# Designing a nanobody against a Pseudomonas DUF1652 domain-containing protein

Target: MFLSALELRNIIESSFLPKRCQCTLTPELSMTIKVYSDRETDHLDLIKTGIDAKHLNGCREINELITELREDMQKRADVQPLHPDRKAL

Starting nanobody, numbered sequentially: QVQLQESGGGLVQAGGSLRLSCAASGSLSSLSEVGWYRQAPGKLRELVAAITRSGSAAYADSVKGRFTISRDNAKNTVYLQMNSLKAEDTAVYYCNAERYTPDPTIQYWGQGTQVTVSS

This is the structural model for those sequences.
Amino acid sequence: MFLSALELRNIIESSFLPKRCQCTLTPELSMTIKVYSDRETDHLDLIKTGIDAKHLNGCREINELITELREDMQKRADVQPLHPDRKAL
Amino acid sequence: QVQLQESGGGLVQAGGSLRLSCAASGSLSSLSEVGWYRQAPGKLRELVAAITRSGSAAYADSVKGRFTISRDNAKNTVYLQMNSLKAEDTAVYYCNAERYTPDPTIQYWGQGTQVTVSS
């Protein structure tokens, strides 16, 4: 099964809706995924980089990646809770 | 059309510090995000740090607490302060700028500057 780079990007980005997700590829097909908070402007809930997109050529590999990313995002939320009582005025 | 030029790379002893600079030919304030990637020998290019238009910064886990990204819009320049350098930080460091669009995301890349951390 083959996916174009655009199809891969669309699948990954849509997997995190309603959160904004941006998938970026370098010239050597290294992928960076940013998942933005839906509650705080410009805050990233997850940033994952150095992902080899050449190995993401099937549904299984993509689903495994998305599962791992969701787990990582939950772990970050558990360890570093986001709340407005952090006053940086 | 934005052109990016890195400077500040070089050879440094482990535990030392370096400051990288990225000068832009266009206005940085018009870009959604600017940042730094690196590529170590035999590895894929990875994001190191990024800073949004509003000034929010994000860091890869491997550099958090040791590296600081900042920008000076008046000088149209982004900086990466690298402290407590380790051999694992040896890489070519690239400045990157992004403009978020629905399709495609527009990216600009510098030519890269070598950072070598010796033991």

Every structure and outcome here is computed, and none has been measured.

## Mutant 1

What happens to affinity when Ser56Thr and Glu98Asn enter the starting binder?

Prediction: Affinity rises. In CDR2, Ser56 rests against target Asp42, and Thr56 adds a hydrogen bond, perhaps because its branched side chain steadies the hydroxyl. In CDR3, Glu98 grazes target Gln22 and Thr24, while Asn98 makes no lasting contact. Either mutation could be responsible. Both join the parent sequence, the best design so far.

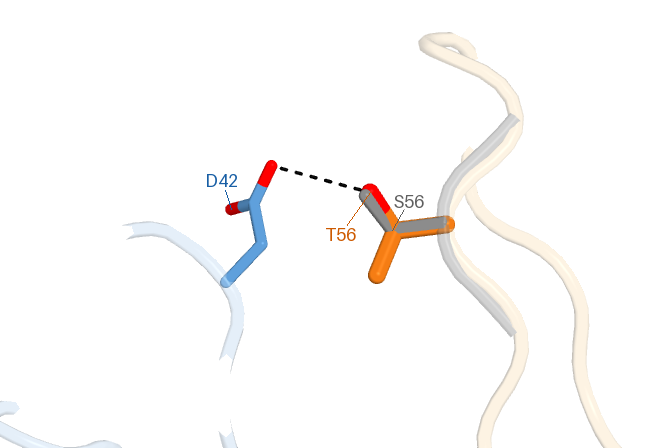
Ser56Thr beside target Asp42, with the old binder overlaid on the new pose, the old side chain gray, the new one orange and the target blue. Only one of the repeated predictions is pictured each time, with dashes for its possible hydrogen bonds; a bond that most other predictions lack is treated as absent in the text.

## Mutant 2

Can Pro104Gly out-bind the parent sequence?

Prediction: Yes, it can. Pro104 in CDR3 only brushes target Arg9, whereas Gly104 hydrogen-bonds to it through the backbone. Binder Tyr100 also gains a hydrogen bond to target Thr24. Removing proline's rigid ring probably lets the loop settle against the target. Gly104 is kept.

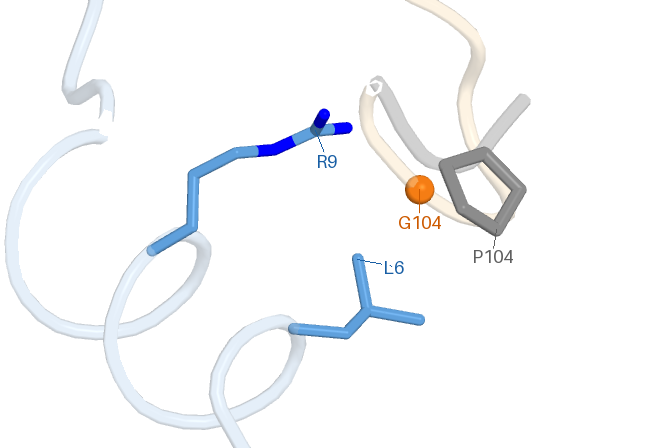
Pro104Gly with target Leu6 and Arg9.

## Mutant 3

Is Ala58Glu likely to harm binding?

Prediction: No, it is likely neutral. Ala58 in CDR2 scarcely reaches target Lys34, Leu44 and Ile47. The longer, acidic Glu58 packs against target Lys34, Tyr36 and Leu44, forming a salt bridge with the lysine and a hydrogen bond with the tyrosine. Binder Gly104 loses its bond to target Arg9, which may offset these gains. The parent sequence stays.

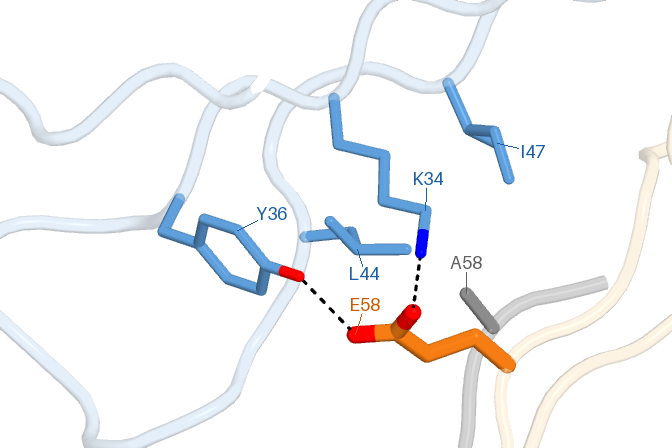
Ala58Glu with target Lys34, Tyr36, Leu44 and Ile47.

## Mutant 4

What do Tyr100Asn and Thr101Trp do to affinity?

Prediction: They lower it sharply. In CDR3, Tyr100 lies against target Gln22 and hydrogen-bonds to Thr24, but the small Asn100 only skims Gln22. Trp101 loses the backbone bond that Thr101 makes to target Arg9. The loop apparently lets go of both a strand and a helix, and neither mutation is kept.

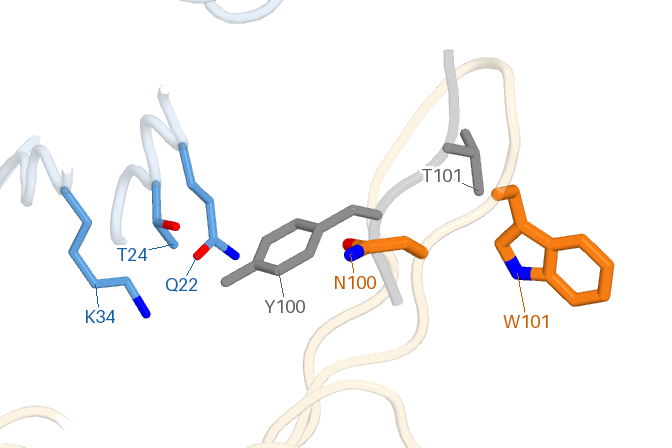
Tyr100Asn and Thr101Trp with target Gln22, Thr24 and Lys34.

## Mutant 5

Could Ala58Asn and Pro102Gln weaken the interaction?

Prediction: Yes, they likely weaken it. Asn58 reaches beyond alanine to hydrogen-bond with target Lys34 and pack against target Leu44. Gln102 in CDR3, like the proline, hardly meets target Leu6 and Arg9. The cost may lie elsewhere, as binder Glu46, Tyr100 and Thr105 lose hydrogen bonds to target Thr49, Thr24 and Arg9, respectively. The parent sequence stands.

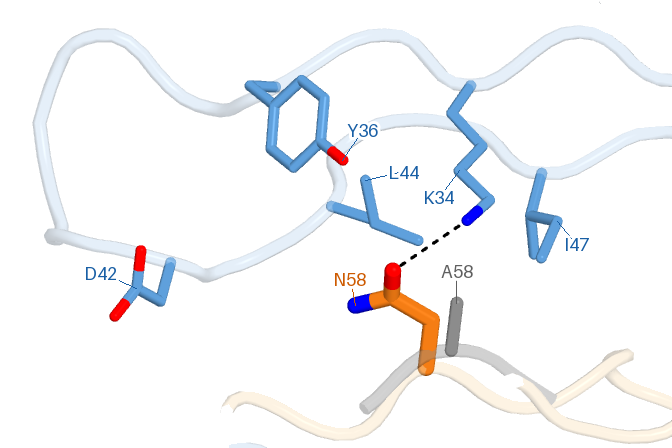
Ala58Asn with target Lys34, Tyr36, Asp42, Leu44 and Ile47.

## Mutant 6

Should you prioritize a binder with Asn98Arg, Pro102Ile and Asp103Ser?

Prediction: No, set it aside; binding falls steeply. The original CDR3 residues make only glancing contacts, Asn98 with target Thr24, Pro102 with target Leu6 and Arg9, and Asp103 with Leu6. The mutant has no reliable bound pose. Such light contacts do not explain the loss, though these residues may shape the loop.

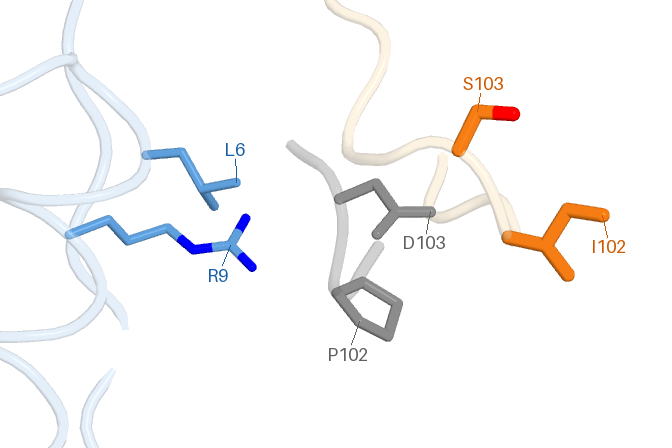
Pro102Ile and Asp103Ser, overlaid on the parent's pose, with target Leu6 and Arg9.

## Mutant 7

What happens to affinity with Thr52Trp, Asp103Tyr and Gly104Pro?

Prediction: Affinity falls a long way. Thr52 in CDR2 just reaches target Tyr36, while the bulky Trp52 hydrogen-bonds to it and packs against target Lys34, Tyr36, Asp42 and Leu44. Tyr103 moves from target Leu6 to Glu13 and Leu17, and Pro104 trades the backbone bond to target Arg9 for packing on Leu6 and Arg9.

The binder shifts, losing its Tyr37 contact with target Thr26, its Glu46 bond to target Thr49 and its Thr56 bond to target Asp42. The added bulk seems to displace useful contacts, and nothing is carried forward.

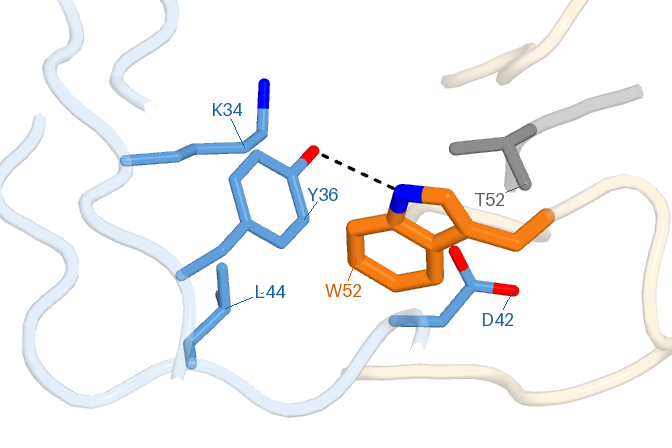
Thr52Trp with target Lys34, Tyr36, Asp42 and Leu44.

## Mutant 8

Can Thr56Tyr, Tyr59Phe and Asp103Arg together out-bind the parent sequence?

Prediction: No, they fall far short. Tyr56 gives up threonine's hydrogen bond to target Asp42 for one to the target's Leu44 backbone, and packs against target Asp42, His43 and Pro84. Position 59 in CDR2 stays peripheral, near target Ile47, and Arg103 has no stable partner. The pose moves, and binder Tyr100 and Thr101 lose their bonds to target Thr24 and Arg9, which plausibly outweighs the new packing.

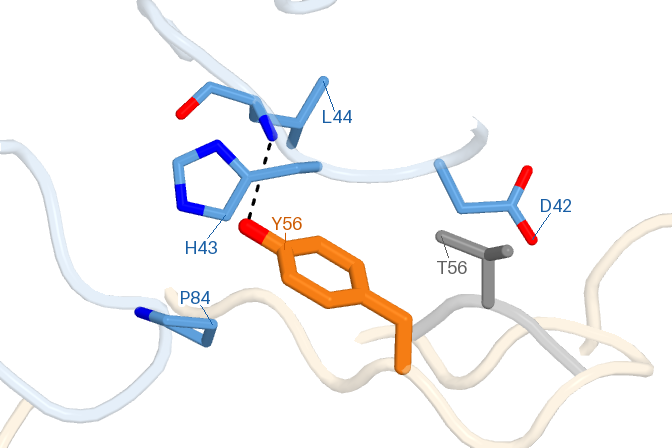
Thr56Tyr with target Asp42, His43, Leu44 and Pro84.

## Mutant 9

Are Tyr100Asp and Asp103Lys likely to harm binding?

Prediction: Yes, likely severely. Asp100 loses tyrosine's hold on target Gln22 and Thr24, and Lys103 leaves target Leu6. Binder residues 101, 104 and 105 all lose their hydrogen bonds to target Arg9. Loss of the ring could release the loop, as could a positive charge near that arginine. Both mutations are dropped.

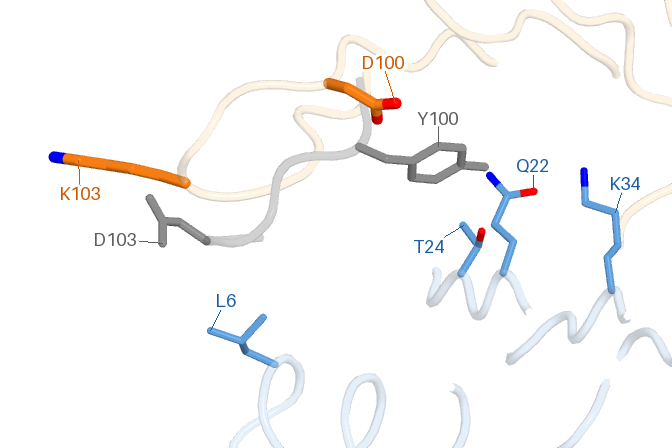
Tyr100Asp and Asp103Lys with target Leu6, Gln22, Thr24 and Lys34.

## Mutant 10

What do Thr56Gly, Tyr100Leu and Gly104Lys do to affinity?

Prediction: They lower it. Gly56 has no hydroxyl to offer target Asp42 and nearly loses touch with it. Leu100 still packs against target Gln22 but cannot hydrogen-bond to Thr24. Lys104 retains the backbone bond to target Arg9, so that bond does not require glycine. Thinner contact at 56 and 100 may explain the decline. The parent sequence remains.

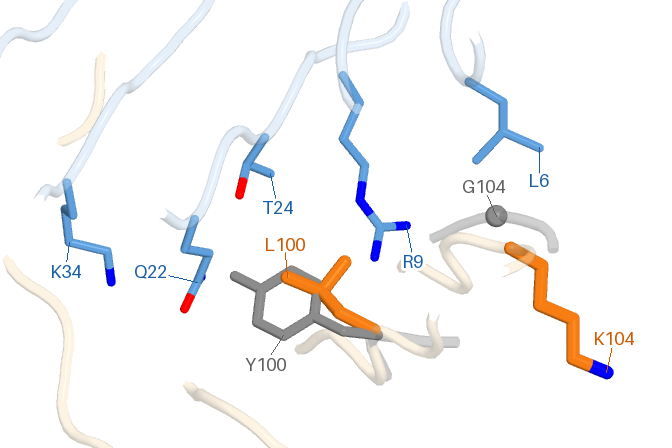
Tyr100Leu and Gly104Lys with target Leu6, Arg9, Gln22, Thr24 and Lys34.

## Mutant 11

Could Glu33Pro, Ala58Gly and Thr105Asn weaken the interaction?

Prediction: Yes, they likely weaken it greatly, and no convincing pose emerges. Proline cannot make the salt bridge from Glu33 in CDR1 to target Lys34. Gly58 removes a methyl group near the same lysine, and Asn105 replaces a CDR3 threonine that hydrogen-bonds to target Arg9. Their separate effects are unknown, and none is kept.

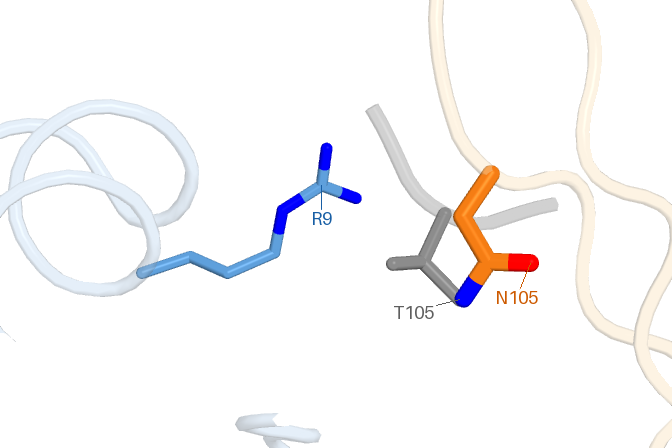
Thr105Asn, overlaid on the parent's pose, with target Arg9.

## Mutant 12

Is a binder with Tyr100Asn and Asp103Glu worth prioritizing?

Prediction: No; binding drops heavily. Asn100 fails to hold target Gln22 and Thr24, Glu103 slips away from target Leu6, and binder residues 101, 104 and 105 release target Arg9. This resembles mutant 9 even though position 103 stays acidic, pointing to the missing ring at 100 as a likely shared cause.

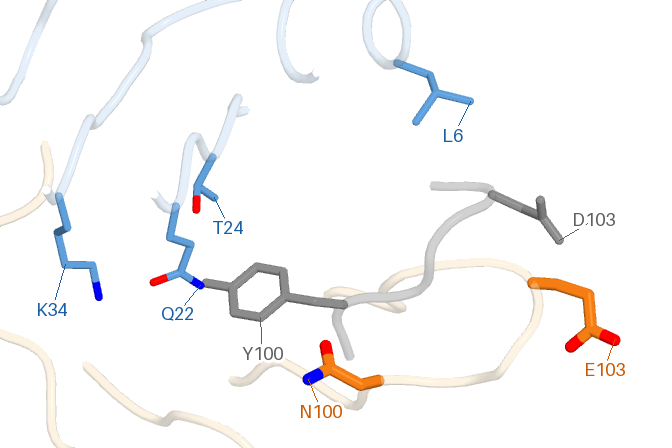
Tyr100Asn and Asp103Glu with target Leu6, Gln22, Thr24 and Lys34.

## Mutant 13

How does affinity respond to Glu33Asp and Gln107Ile?

Prediction: Affinity falls sharply, with no dependable pose. Asp33 keeps the negative charge but may be too short to bridge to target Lys34. Gln107 in CDR3 hydrogen-bonds to the backbone of target Leu25, which isoleucine's nonpolar side chain cannot do. Either change could matter, and both are discarded.

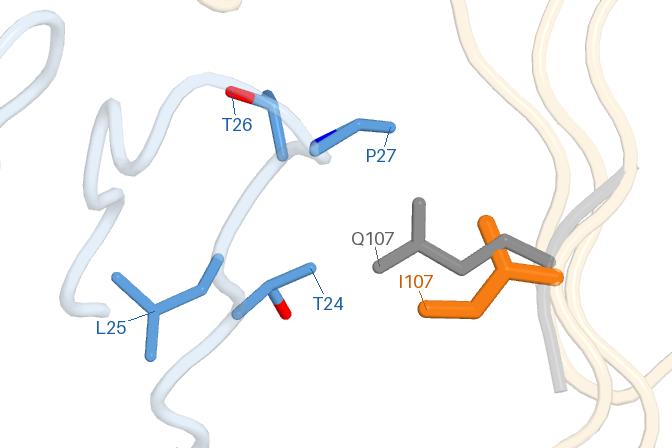
Gln107Ile, overlaid on the parent's pose, with target Thr24, Leu25, Thr26 and Pro27.

## Mutant 14

Can a mutant with Glu33Tyr, Tyr59Gly and Pro102Ile beat the parent sequence?

Prediction: No, it falls well behind and cannot be placed reliably on the target. Tyr33 lacks the charge to pair with target Lys34. Tyr59 and Pro102 lie only lightly against target Ile47 and the Leu6–Arg9 patch, so replacing them may act through the binder's own shape.

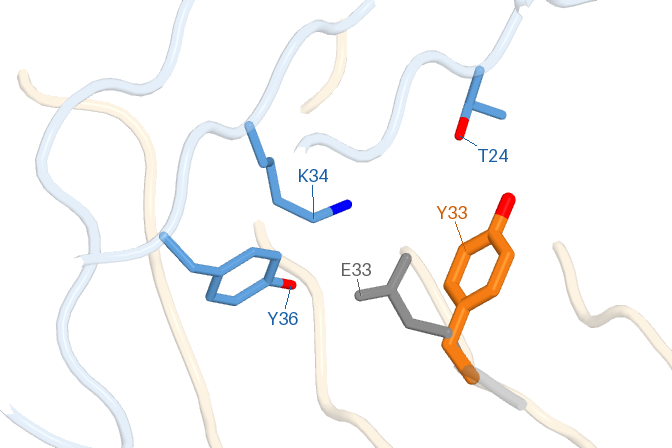
Glu33Tyr, overlaid on the parent's pose, with target Thr24, Lys34 and Tyr36.

## Mutant 15

Are Thr56Ser, Tyr100Trp and Gln107Glu likely to be harmful?

Prediction: Yes, likely very harmful, and the pose becomes uncertain. Ser56 restores the residue that initially lacked a hydrogen bond to target Asp42. Trp100 may be too large for the site at target Gln22 and Thr24. Glu107 loses the amide that probably donates a hydrogen bond to target Leu25. These conservative-looking mutations are all left behind.

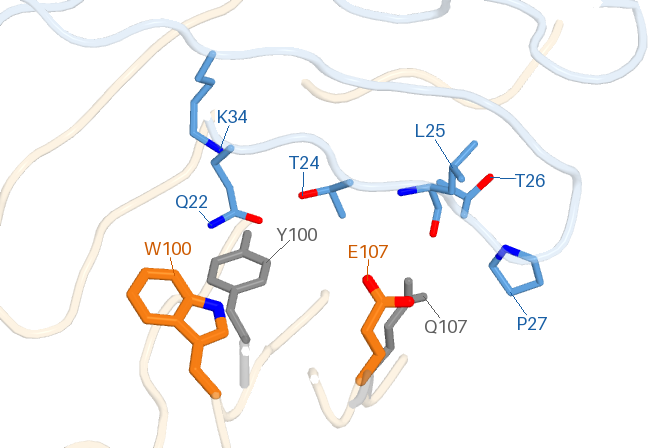
Tyr100Trp and Gln107Glu, overlaid on the parent's pose, with target Gln22, Thr24, Leu25, Thr26, Pro27 and Lys34.

## Mutant 16

What do Pro102Ala, Asp103Glu and Gly104Ser do to affinity?

Prediction: They lower it. Ala102 turns proline's faint contact into a backbone hydrogen bond with target Arg9, Ser104 retains glycine's bond to it, and Glu103 still grazes target Leu6. These contacts do not account for the decline. The parent sequence is unchanged.

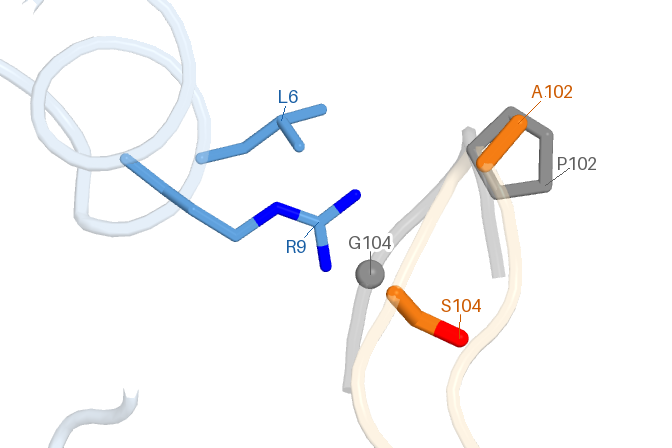
Gly104Ser and Pro102Ala with target Leu6 and Arg9.

## Mutant 17

Could Ala58Glu, Tyr100Phe and Thr101Asn weaken the interaction?

Prediction: Unlikely; they should strengthen it. Glu58 again forms a salt bridge with target Lys34, hydrogen-bonds to Tyr36 and packs against target Leu44. Phe100 lacks tyrosine's hydroxyl but lies against both target Gln22 and Thr24, suggesting that the ring matters more than the hydrogen bond. Asn101 preserves threonine's backbone bond to target Arg9, although Gly104 loses its own.

Since Ala58Glu alone ties, the gain probably needs one or both CDR3 mutations. All three enter the parent sequence.

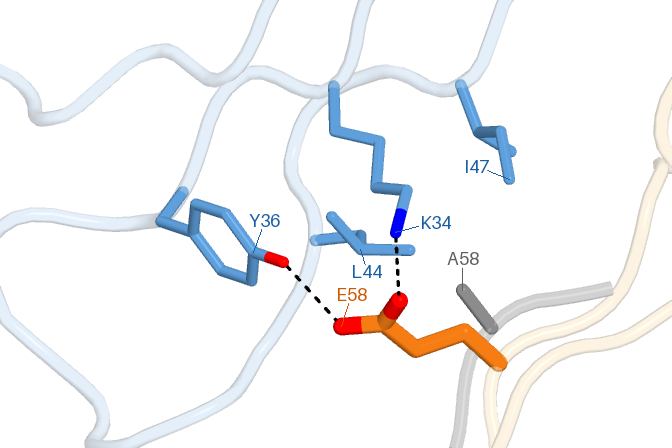
Ala58Glu with target Lys34, Tyr36, Leu44 and Ile47.

## Mutant 18

Should you prioritize Phe100Asp with Asp103Val?

Prediction: No; binding falls steeply, and no credible pose is found. Asp100 substitutes a small, charged group for the ring covering target Gln22 and Thr24, echoing mutant 9. Val103 also removes an acid near target Leu6 and may contribute.

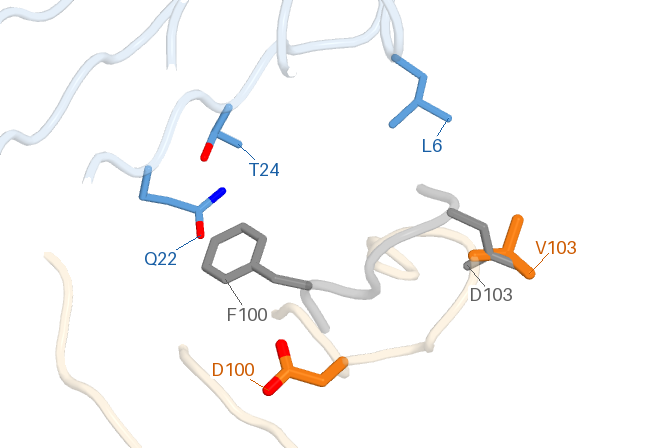
Phe100Asp and Asp103Val, overlaid on the parent's pose, with target Leu6, Gln22 and Thr24.

## Mutant 19

What happens to affinity with Asn101Arg, Asp103Glu and Thr105Leu?

Prediction: Affinity drops greatly, leaving no trustworthy pose. Arg101 puts a positive charge where asparagine's backbone binds target Arg9, and Leu105 lacks threonine's hydroxyl for bonding to that residue. Glu103 lengthens the acid near target Leu6. The loop probably loses its grip on this helix, and the parent sequence stands.

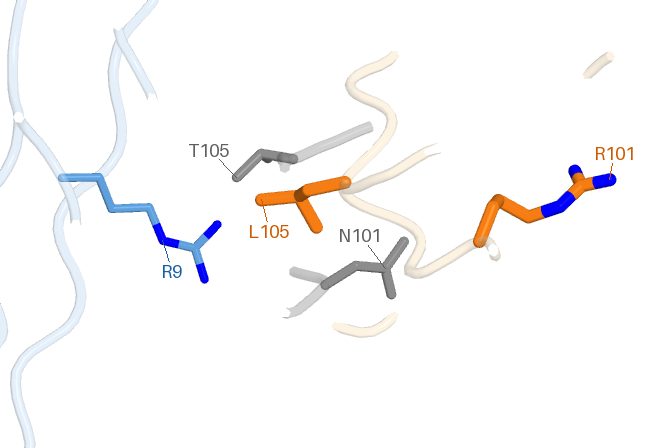
Thr105Leu and Asn101Arg, overlaid on the parent's pose, with target Arg9.

## What this target wants

The best design is mutant 17, carrying Ser56Thr, Ala58Glu, Glu98Asn, Tyr100Phe, Thr101Asn and Pro104Gly. It has a confidently modelled interface and is predicted to bind far better than the start.

Final sequence: QVQLQESGGGLVQAGGSLRLSCAASGSLSSLSEVGWYRQAPGKLRELVAAITRSGTAEYADSVKGRFTISRDNAKNTVYLQMNSLKAEDTAVYYCNANRFNPDGTIQYWGQGTQVTVSS

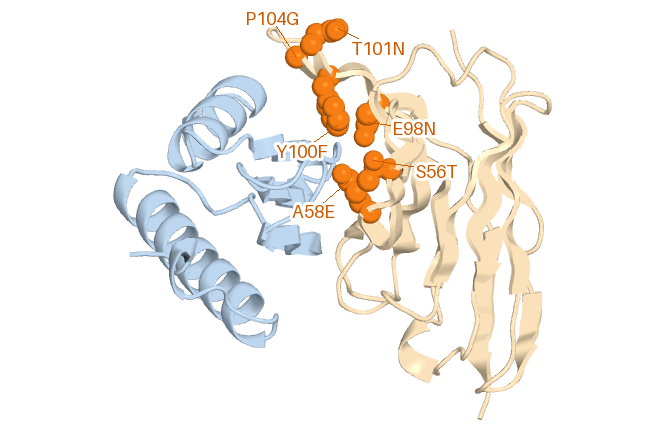
The final complex, with the target pale blue, the binder pale orange and side chains that differ from the start as orange spheres.

The predictions favor glutamates at binder positions 33 and 58 facing target Lys34, although Glu58 brings no gain alone, and a small hydroxyl-bearing threonine at 56 for target Asp42. In CDR3 they favor phenylalanine or tyrosine at 100 over target Gln22 and Thr24, and glutamine at 107 for the target's Leu25 backbone. Target Arg9 is met by the backbone of Asn101 and by Thr105, with glycine preferred to proline at 104.

The framework, never mutated here, carries much of the modelled interface. Binder Tyr37 and Trp109 pack against target Thr26, binder Leu44 against target Ser30 and Asp52, and binder Leu47 against target Thr32 and Thr49. Binder Glu46 hydrogen-bonds to target Thr49, while binder Arg45 and Asp61 form salt bridges with target Glu28 and Arg76.

The predictions argue against small polar residues at 100, bulky aromatics at 52 or 56, positive charges near target Arg9, and replacing Glu33, Pro102, Asp103, Thr105 or Gln107. These changes all come in combinations, so each warning is an inference. Above all, the predictions favor side chains that fit the existing pose over those that add contacts by shifting it.